# Tuning an antibody Fv against the UPF0250 protein BUCNMO_368

The starting design is an antibody Fv modelled against BUCNMO_368, a UPF0250 protein from Enterobacterales. VH sits on the target's strands and an adjoining loop, while VL leans on a helix and the N-terminus.

Target: MEKKLKSMLTFPCSFTYKIIGTANPELVDNIIKVIQLQIPGDYTPQIKSSNKGNYISISVTIHANNLFQIKNLYYELSKINMVKIIF

Starting design: VH: QVQLQESGPGLVKPSETLSLTCTVSGGSIDDYLLSWIRQPPGKGLEWIGYIFGGDITSYNPSLRSRVTISVDTSKNQFSLKLSSVTAADTAVYYCARSSLGQNPLNSEDVIWGQGTMVTVSS VL: DIQMTQSPSSLSASVGDRVTITCQASQDIADHLNWYQQKPGKAPKLLIYDASKLQTGVPSRFSGSGSGTDFTFTISSLQPEDIATYYCQQDFMGLVTFGLGTKVDIK

Folding the sequences together gives this model.
């Protein structure tokens, strides 16, 4: 993550997280709340269910001004218990 | 009880593709994280990568250009292909199955295969 | 990349001694740190997950602590069957990194 971010990004930029989490109705809302606290904005996450329906994939794009915003948001999103993997 | 078993050739020639299969018995591979890990003789563990949902992958950056992990749900198997091998790829190769996320554990949350030795030599 | 610095690389201790192994992550990984035991010729066995939680069936002499960047693994009273190599392992941000390992021997 960090080497890719340092070598590939010019700020400000759009950055997309792909988040895998538990199939719970509140998951998307909790993700958006965490993002809004860090980077206020209008977000339209794209959502896909797993084959067995136990998990969902959420793709959400942010507008980042610096690398710290991207890394800090990864940290805060990982604290959500329903979140399992962030790409 | 869930068991994982690695299988494939124990000897692979340099520049060829190393191909291994992990067969899961006594349990499902669906909605599990399916991983490959290796250990060169006398050295530490090295994560190769994992796959979830048949198409979501994460690979070790140092190996990413040479690694493909895939799933065959009909056979309850997942596979590793590592291309362009050298002597540095000689290792014991392990497969593993785990629950997603922060490791909410019971006896089935992380299960390792026994490991299979692969030697890269002429 | 998250680097894991594990110390010491090896140690020898007597039966009954307290053994401490440390891992330091190059960035804050919250509690995304696991500890594995590997005996010669065997697959690794998970002992501690989420920095401090004991895996089912693991003796209570094993414990873990820490968060953020600094993590500690402790065997409160070393037993002969604890001869093994111990690895820390982080899984923060979709990548997995093992520490280099600590070989624990009995004097």
């Amino acid at each position: 993550m960090e080497k890719k971010l340092k070598s590939m990004l010019t700020f400000p930029c759009s950055f997309t997280y792909k988040i895998i989490g538990t199939a719970n109705p509140e998951l998307v809302d909790n993700i958006i709340k965490v993002i809004q606290l860090q980077i206020p904005g209008d977000y339209t996450p794209q959502i896909k269910s797993s084959n067995k329906g136990n998990y969902i994939s959420i793709s959400v794009t942010i507008h980042a001004n610096n690398l710290f915003q991207i890394k800090n948001l990864y940290y805060e999103l990982s604290k959500i218990n329903m979140v399992k993997i962030i790409f | 009880q869930v068991q994982l078993q690695e299988s494939g050739p124990g000897l692979v020639k340099p520049s060829e593709t190393l191909s291994l299969t992990c067969t899961v018995s006594g349990g499902s591979i669906d909605d599990y994280l399916l991983s490959w890990i290796r250990q060169p003789p006398g050295k530490g563990l090295e994560w190769i990568g994992y796959i979830f949902g048949g198409d979501i992958t994460s690979y070790n950056p140092s190996l990413r250009s040479r690694v493909t992990i895939s799933v065959d749900t009909s056979k309850n198997q997942f596979s590793l292909k590592l291309s362009s091998v050298t002597a540095a790829d000689t290792a014991v190769y392990y497969c593993a199955r785990s629950s997603l996320g922060q490791n909410p554990l019971n006896s089935e949350d992380v299960i390792w295969g026994q490991g299979t030795m692969v030697t890269v030599s002429s | 990349d998250i680097q894991m610095t594990q110390s010491p690389s090896s140690l020898s201790a007597s039966v009954g001694d307290r053994v401490t192994i440390t891992c330091q992550a190059s960035q804050d990984i919250a509690d995304h740190l696991n500890w594995y035991q590997q005996k010669p010729g065997k697959a690794p066995k998970l002992l501690i997950y989420d920095a401090s939680k004991l895996q089912t069936g693991v003796p209570s002499r094993f414990s873990g602590s820490g968060s953020g960047t600094d993590f500690t693994f402790t065997i409160s009273s070393l037993q002969p069957e604890d001869i093994a190599t111990y690895y820390c392992q982080q899984d923060f941000m979709g990548l997995v990194t093992f520490g280099l390992g600590t070989k624990v021997d009995i004097k």

All structures and binding effects here come from prediction, with nothing measured at the bench. Numbering is sequential along each chain, and each mutant is built on and compared with the current lead.

## VH p.Gly53Glu

VH Gly53, in CDR-H2, has no steady target contact. Does glutamate improve predicted binding, or is it a liability?

Result: It improves predicted binding and becomes the current lead. Glu53 packs on target Ser50 and Asn51 and hydrogen-bonds to Asn51's side chain and backbone. A long polar side chain probably reaches partners that glycine cannot.

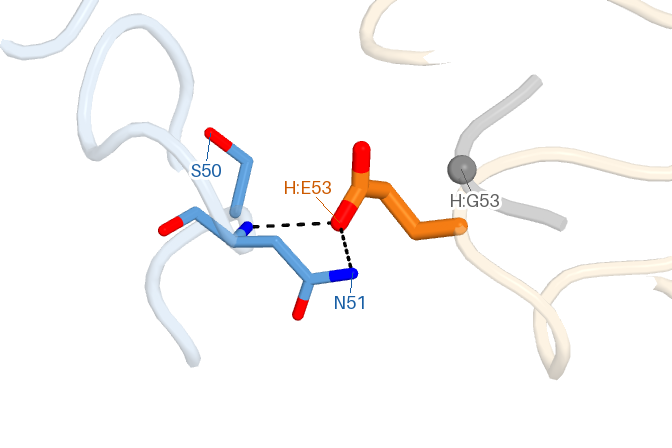
VH p.Gly53Glu beside target Ser50 and Asn51, with the old residue gray, the new one orange and the target blue. Here and below, any dashes link polar atoms that lie close in one sampled model; the description keeps to bonds found in a majority of the models.

## VH p.Leu33Val

VH Leu33, in CDR-H1, grazes target Ile85. Is valine a predicted improvement or a regression?

Result: A predicted regression. Val33 has no steady contact, and VH Glu53 loses its bond to the target's Asn51 backbone. Leucine may help support the neighbouring loop.

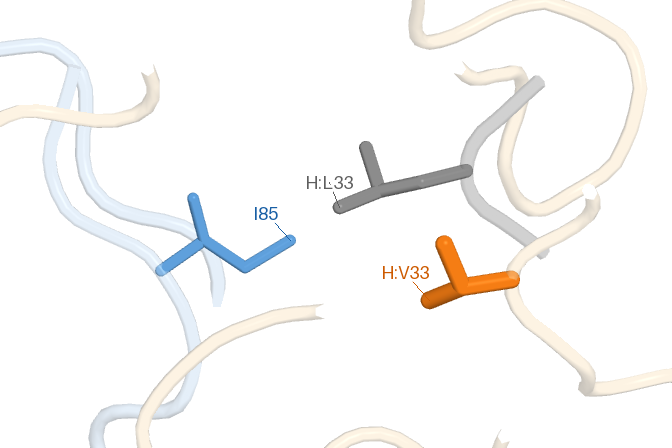
VH p.Leu33Val near target Ile85.

## VH p.Asp31Ser/p.Tyr50Trp/p.Leu100Asn and VL p.His32Phe

VH Asp31 hydrogen-bonds to target Asn54, Tyr50 packs on target Phe87, and Leu100 on target Tyr55 and Lys84. VL His32 brushes target Tyr74. Is this set expected to enhance or reduce affinity?

Result: It is expected to reduce it sharply. The model finds no reliable pose, so no single substitution can be blamed.

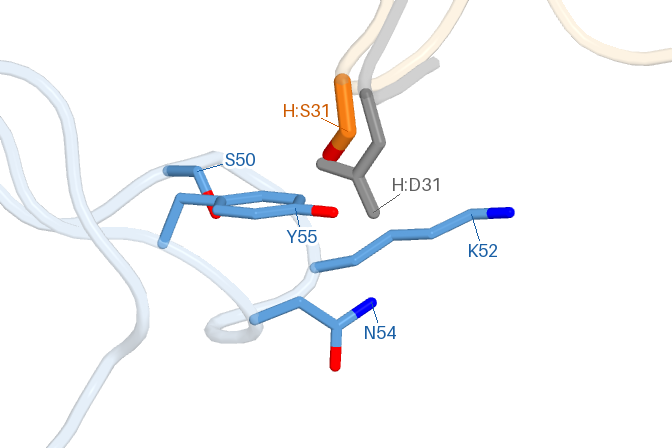
VH p.Asp31Ser, overlaid on the earlier pose, with target Ser50, Lys52, Asn54 and Tyr55.

## VH p.Thr57Ile/p.Gly101Ala and VL p.Phe92Met/p.Gly94Tyr

VL Phe92 packs on target Tyr74. The others make only glancing contact: VH Thr57 with target Phe87, VH Gly101 with target Lys84 and Ile85, and VL Gly94 with target Tyr74 and Ile86. Any predicted benefit?

Result: None; the set is a predicted liability. VH Ala101 reaches target Tyr55, VL Met92 target Tyr75 and Ser78, and VL Tyr94 target Phe87. However, the pose shifts and VL loses hydrogen bonds to target Lys71 and Tyr74, which may outweigh those gains.

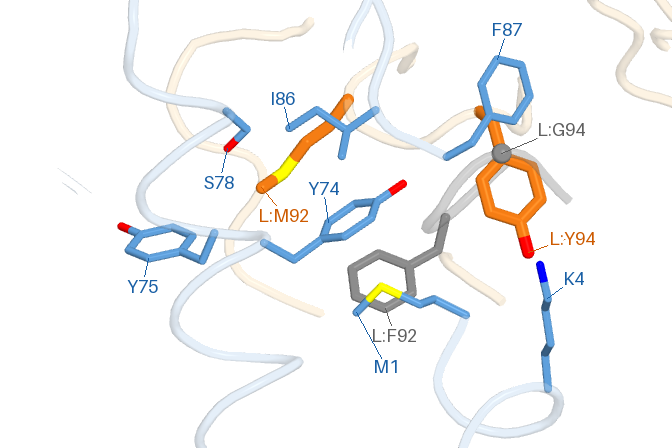
VL p.Phe92Met/p.Gly94Tyr with target Tyr74, Tyr75, Ser78 and Phe87.

## VH p.Asp30Leu/p.Phe52Ile/p.Glu53Asp and VL p.Phe92Leu

VH Asp30 touches target Lys52, Phe52 packs on target Ile20 and Tyr55, and Glu53 bonds to target Asn51. VL Phe92 meets target Tyr74. How is predicted binding affected?

Result: Very negatively, with no trustworthy pose. Removing aromatic packing while shortening a hydrogen-bonding side chain may be too much at once.

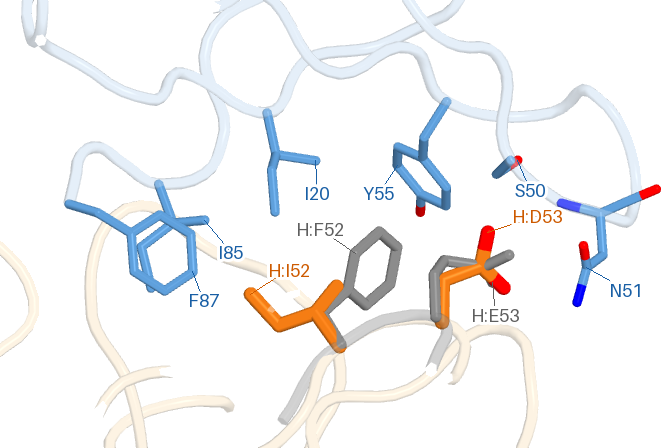
VH p.Phe52Ile/p.Glu53Asp, overlaid on the earlier pose, with target Ile20, Ser50, Asn51 and Tyr55.

## VL p.Asp28Gln

VL Asp28, in CDR-L1, makes no lasting target contact. Does glutamine help predicted binding, or is it a liability?

Result: It's a predicted liability. Gln28 skims target Tyr75, and the contacts do not explain the decline.

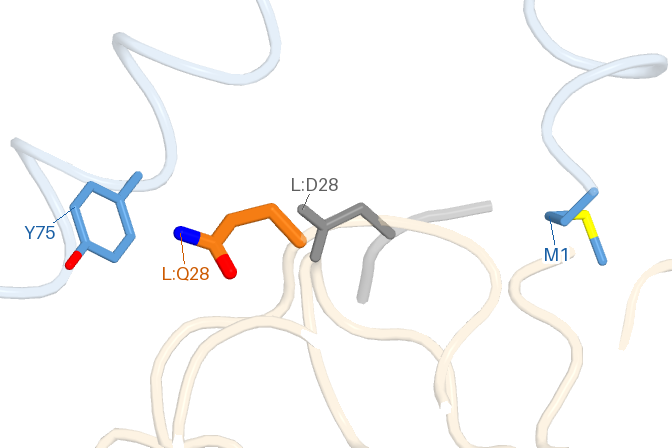
VL p.Asp28Gln near target Met1 and Tyr75.

## VH p.Asn103Gly

VH Asn103, in CDR-H3, lightly touches target Ile85. Is glycine an improvement or a regression in modelled binding?

Result: A modelled regression. Gly103 grazes target Lys84, while neighbouring VH Gln102 loses hydrogen bonds to the backbone of target Ser78 and Lys84. Glycine may leave the loop too flexible.

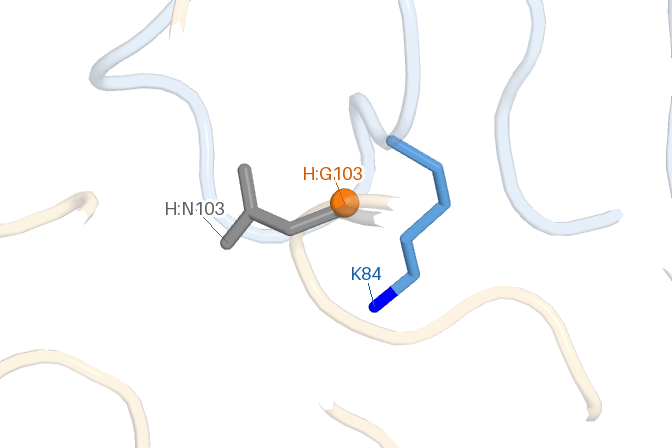
VH p.Asn103Gly near target Lys84, with the old binder overlaid on the new pose.

## VH p.Ile56Ser

VH Ile56, in CDR-H2, packs on target Ile20 and Phe87. Is serine expected to be affinity-enhancing or affinity-reducing?

Result: It is expected to be strongly enhancing, and this becomes the current lead. Ser56 still touches Phe87 and hydrogen-bonds to target Lys18, as does the VH Asp55 backbone. VH Phe52 now reaches Phe87 too. A small polar residue probably lets the loop settle against the strands.

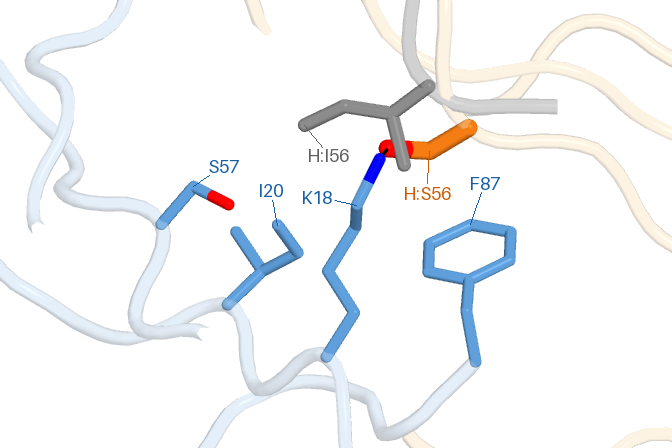
VH p.Ile56Ser with target Lys18, Ile20 and Phe87.

## VH p.Glu53Leu

VH Glu53 packs on target Ser50 and hydrogen-bonds to target Asn51. Any predicted benefit from leucine?

Result: None; it's a major predicted liability. Leu53 keeps only the Ser50 packing, and the pose shifts. Bulk alone apparently cannot replace glutamate's hydrogen bonds.

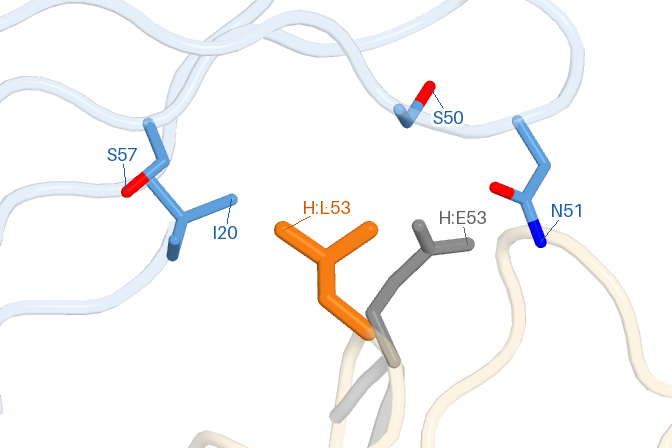
VH p.Glu53Leu with target Ser50 and Asn51.

## VH p.Gly101Pro

VH Gly101, in CDR-H3, brushes target Lys84 and Ile85. How does proline affect predicted binding?

Result: Negatively. Pro101 only grazes Lys84, and the VH Asp55 backbone loses its bond to target Lys18. The ring may constrain the loop without offering a useful contact.

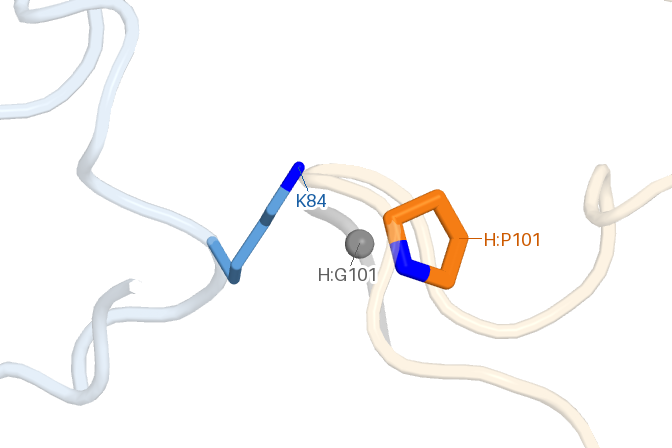
VH p.Gly101Pro near target Lys84.

## VH p.Ser28Gly/p.Leu33Val/p.Tyr50Phe/p.Ser56Arg

VH Ser28 skims target Lys52, Leu33 packs on target Ile85, Tyr50 on target Ile85 and Phe87, and Ser56 bonds to target Lys18. Does this set improve predicted binding, or is it a liability?

Result: It's a severe predicted liability. The pose shifts, Phe50 loses Phe87, and Arg56 lands near target Lys48. Charge repulsion plausibly contributes, though valine at 33 also fares worse on its own.

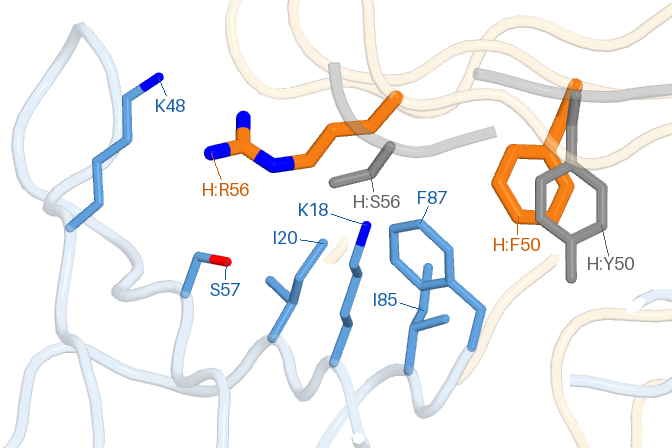
VH p.Tyr50Phe/p.Ser56Arg with target Lys18, Lys48, Ile85 and Phe87.

## VH p.Ser56Thr

VH Ser56 bonds to target Lys18 and touches target Phe87. Is threonine a predicted improvement or a regression?

Result: A predicted regression. Thr56 keeps both contacts, but the VH Asp55 backbone bond to Lys18 disappears. Threonine branches close to the backbone, like isoleucine, and may crowd this spot.

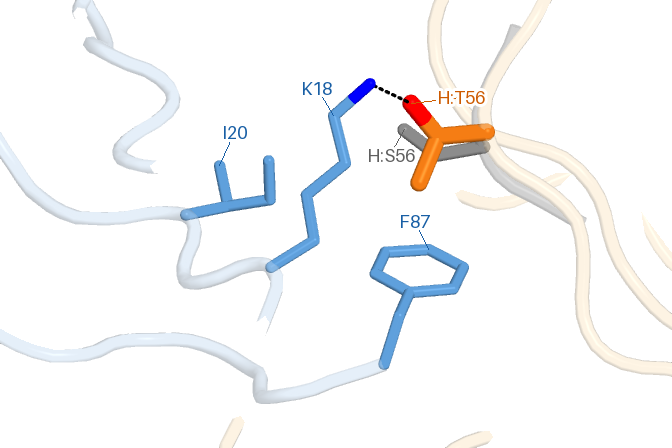
VH p.Ser56Thr with target Lys18, Ile20 and Phe87.

## VL p.Phe92Ala

In the current lead, VL Phe92 of CDR-L3 has no steady target contact. Is alanine expected to raise or lower affinity?

Result: It is expected to do neither, so the lead stays. Ala92 makes no steady contact either, suggesting that the ring contributes little in this pose.

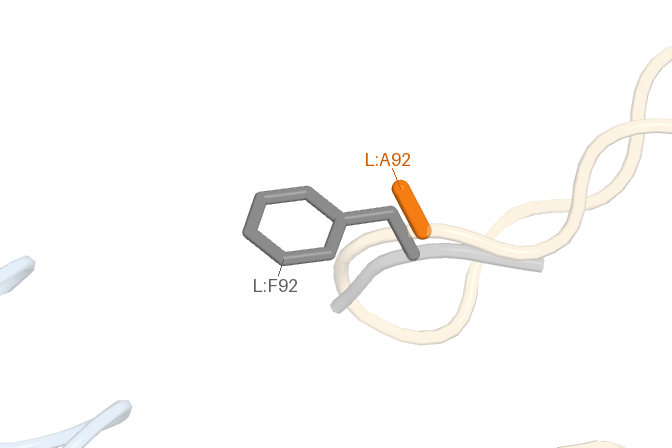
VL p.Phe92Ala, with no target residue close enough to draw.

## VH p.Gly101Asp

VH Gly101 still only brushes target Lys84 and Ile85. Any predicted benefit from aspartate?

Result: No predicted benefit and no harm, so the lead stays. Asp101 forms a salt bridge with Lys84 and hydrogen-bonds to target Tyr55. Lost hydrogen bonds from the VH Asp55 backbone and VH Gln102 may cancel the gain.

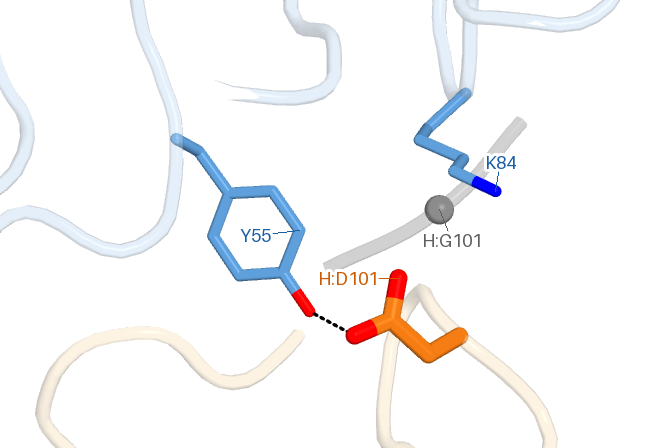
VH p.Gly101Asp with target Tyr55 and Lys84, the old binder overlaid on the new pose.

## VH p.Asp31Lys/p.Tyr50Trp/p.Ser56Arg/p.Gly101Pro

VH Asp31 bonds to target Asn54 and packs on target Lys52 and Tyr55. Tyr50 rests on target Ile85 and Phe87, Ser56 bonds to target Lys18, and Gly101 grazes target Lys84. How is predicted binding affected?

Result: Very negatively, and the Fv adopts a different pose. Lys31 makes only faint contact, and Arg56 sits near the like-charged Lys18. Added positive charge probably suits this lysine-rich face poorly, though it is not tested alone.

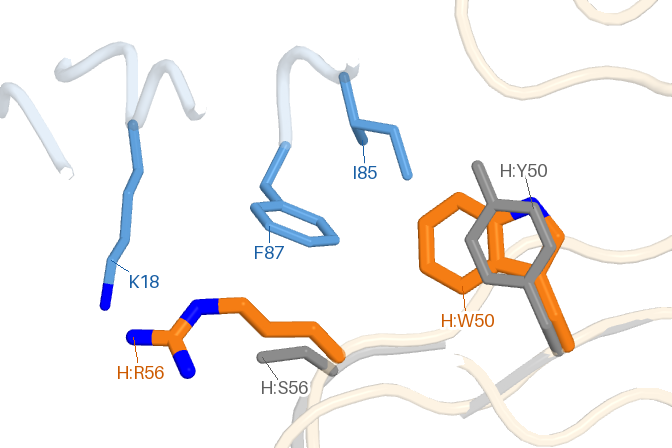
VH p.Tyr50Trp/p.Ser56Arg with target Lys18, Ile85 and Phe87, the old binder overlaid on the new pose.

## VH p.Gly101Asp/p.Asp109Ser and VL p.Ala30Arg/p.Met93Phe

VH Gly101 brushes target Lys84 and Ile85, while VH Asp109 and VL Ala30 have no steady contact. VL Met93 packs on target Met1, Lys71 and Tyr74. Does this set improve predicted binding, or is it a liability?

Result: It improves predicted binding and becomes the current lead. VL Arg30 packs on target Tyr75 and Lys79 and bonds to the target's Ser78 backbone. VL Phe93 packs on Met1 and Tyr74, adding a backbone bond with Met1. VH Asp101 again engages target Tyr55 and Lys84, while Ser109 has no steady contact. Since Asp101 alone is neutral, the gain probably needs at least one of the others.

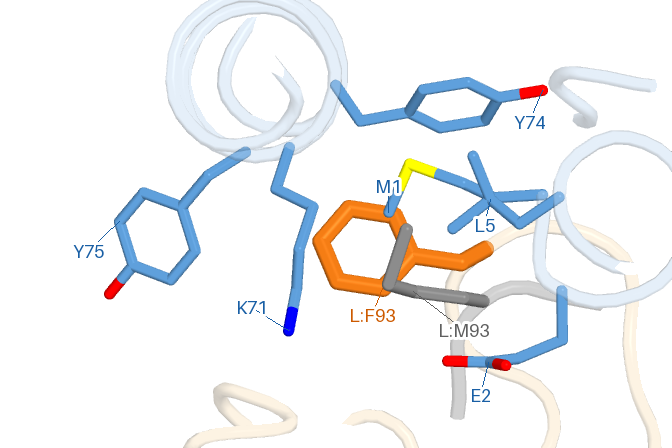
VL p.Met93Phe with target Met1, Lys71 and Tyr74.

## VH p.Phe52Lys/p.Thr57Ile/p.Leu100Met and VL p.Leu95Arg

VH Phe52 packs on target Ile20, Ser50, Tyr55 and Phe87, Thr57 skims Phe87, and Leu100 contacts target Tyr55, Lys84 and Ile85. VL Leu95 touches target Glu2. Is this a predicted improvement or a regression?

Result: A large predicted regression, with no dependable pose. Putting lysine into a largely hydrophobic patch is a plausible cause, but the substitutions are not separated.

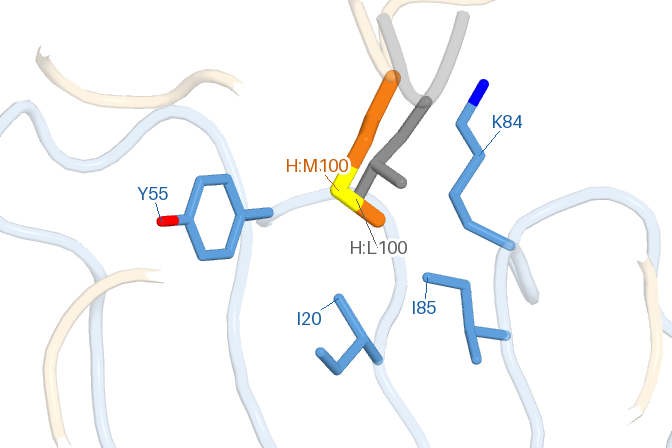
VH p.Leu100Met with target Ile20, Tyr55, Lys84 and Ile85.

## What this target wants from a binder

The best design carries VH p.Gly53Glu/p.Ile56Ser/p.Gly101Asp/p.Asp109Ser and VL p.Ala30Arg/p.Met93Phe. It is predicted to bind far better than the start, with a confidently modelled interface.

Final design: VH: QVQLQESGPGLVKPSETLSLTCTVSGGSIDDYLLSWIRQPPGKGLEWIGYIFEGDSTSYNPSLRSRVTISVDTSKNQFSLKLSSVTAADTAVYYCARSSLDQNPLNSESVIWGQGTMVTVSS VL: DIQMTQSPSSLSASVGDRVTITCQASQDIRDHLNWYQQKPGKAPKLLIYDASKLQTGVPSRFSGSGSGTDFTFTISSLQPEDIATYYCQQDFFGLVTFGLGTKVDIK

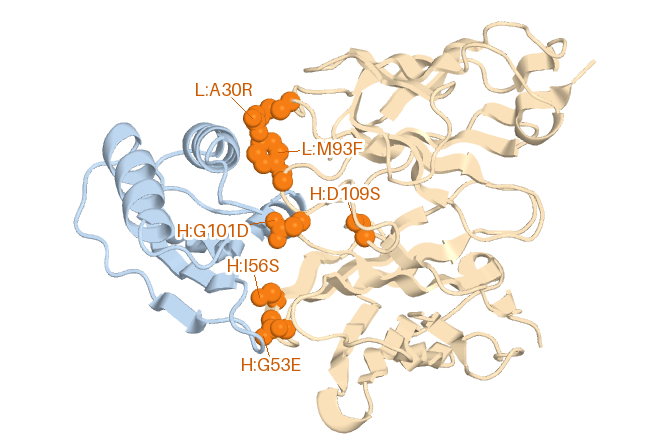
The final complex, with the target pale blue, the binder pale orange and side chains that differ from the start as orange spheres.

The predictions favor a hydrophobic centre with a polar, largely acidic rim. VH Leu33, Tyr50, Phe52 and Leu100 cover target Ile20, Tyr55, Ile85 and Phe87. Around them, VH Asp30, Asp31 and Glu53 hydrogen-bond to the target loop from Ser50 to Asn54, while VH Asp55 pairs with target Lys18 and Lys48, and VH Asp101 with target Lys84. The clearest preferences are a long hydrogen-bonding side chain at VH 53 and a small, unbranched hydroxyl at VH 56. VL Arg30 and Phe93 engage the target's helix and N-terminus, though their support comes only as part of a set.

The predictions disfavor leucine at VH 53, branching at VH 56, valine at VH 33, proline at VH 101, glycine at VH 103 and glutamine at VL 28. On the weaker evidence of combined substitutions, they also argue against replacing VH Phe52 or placing positive charge on VH near the target's lysines.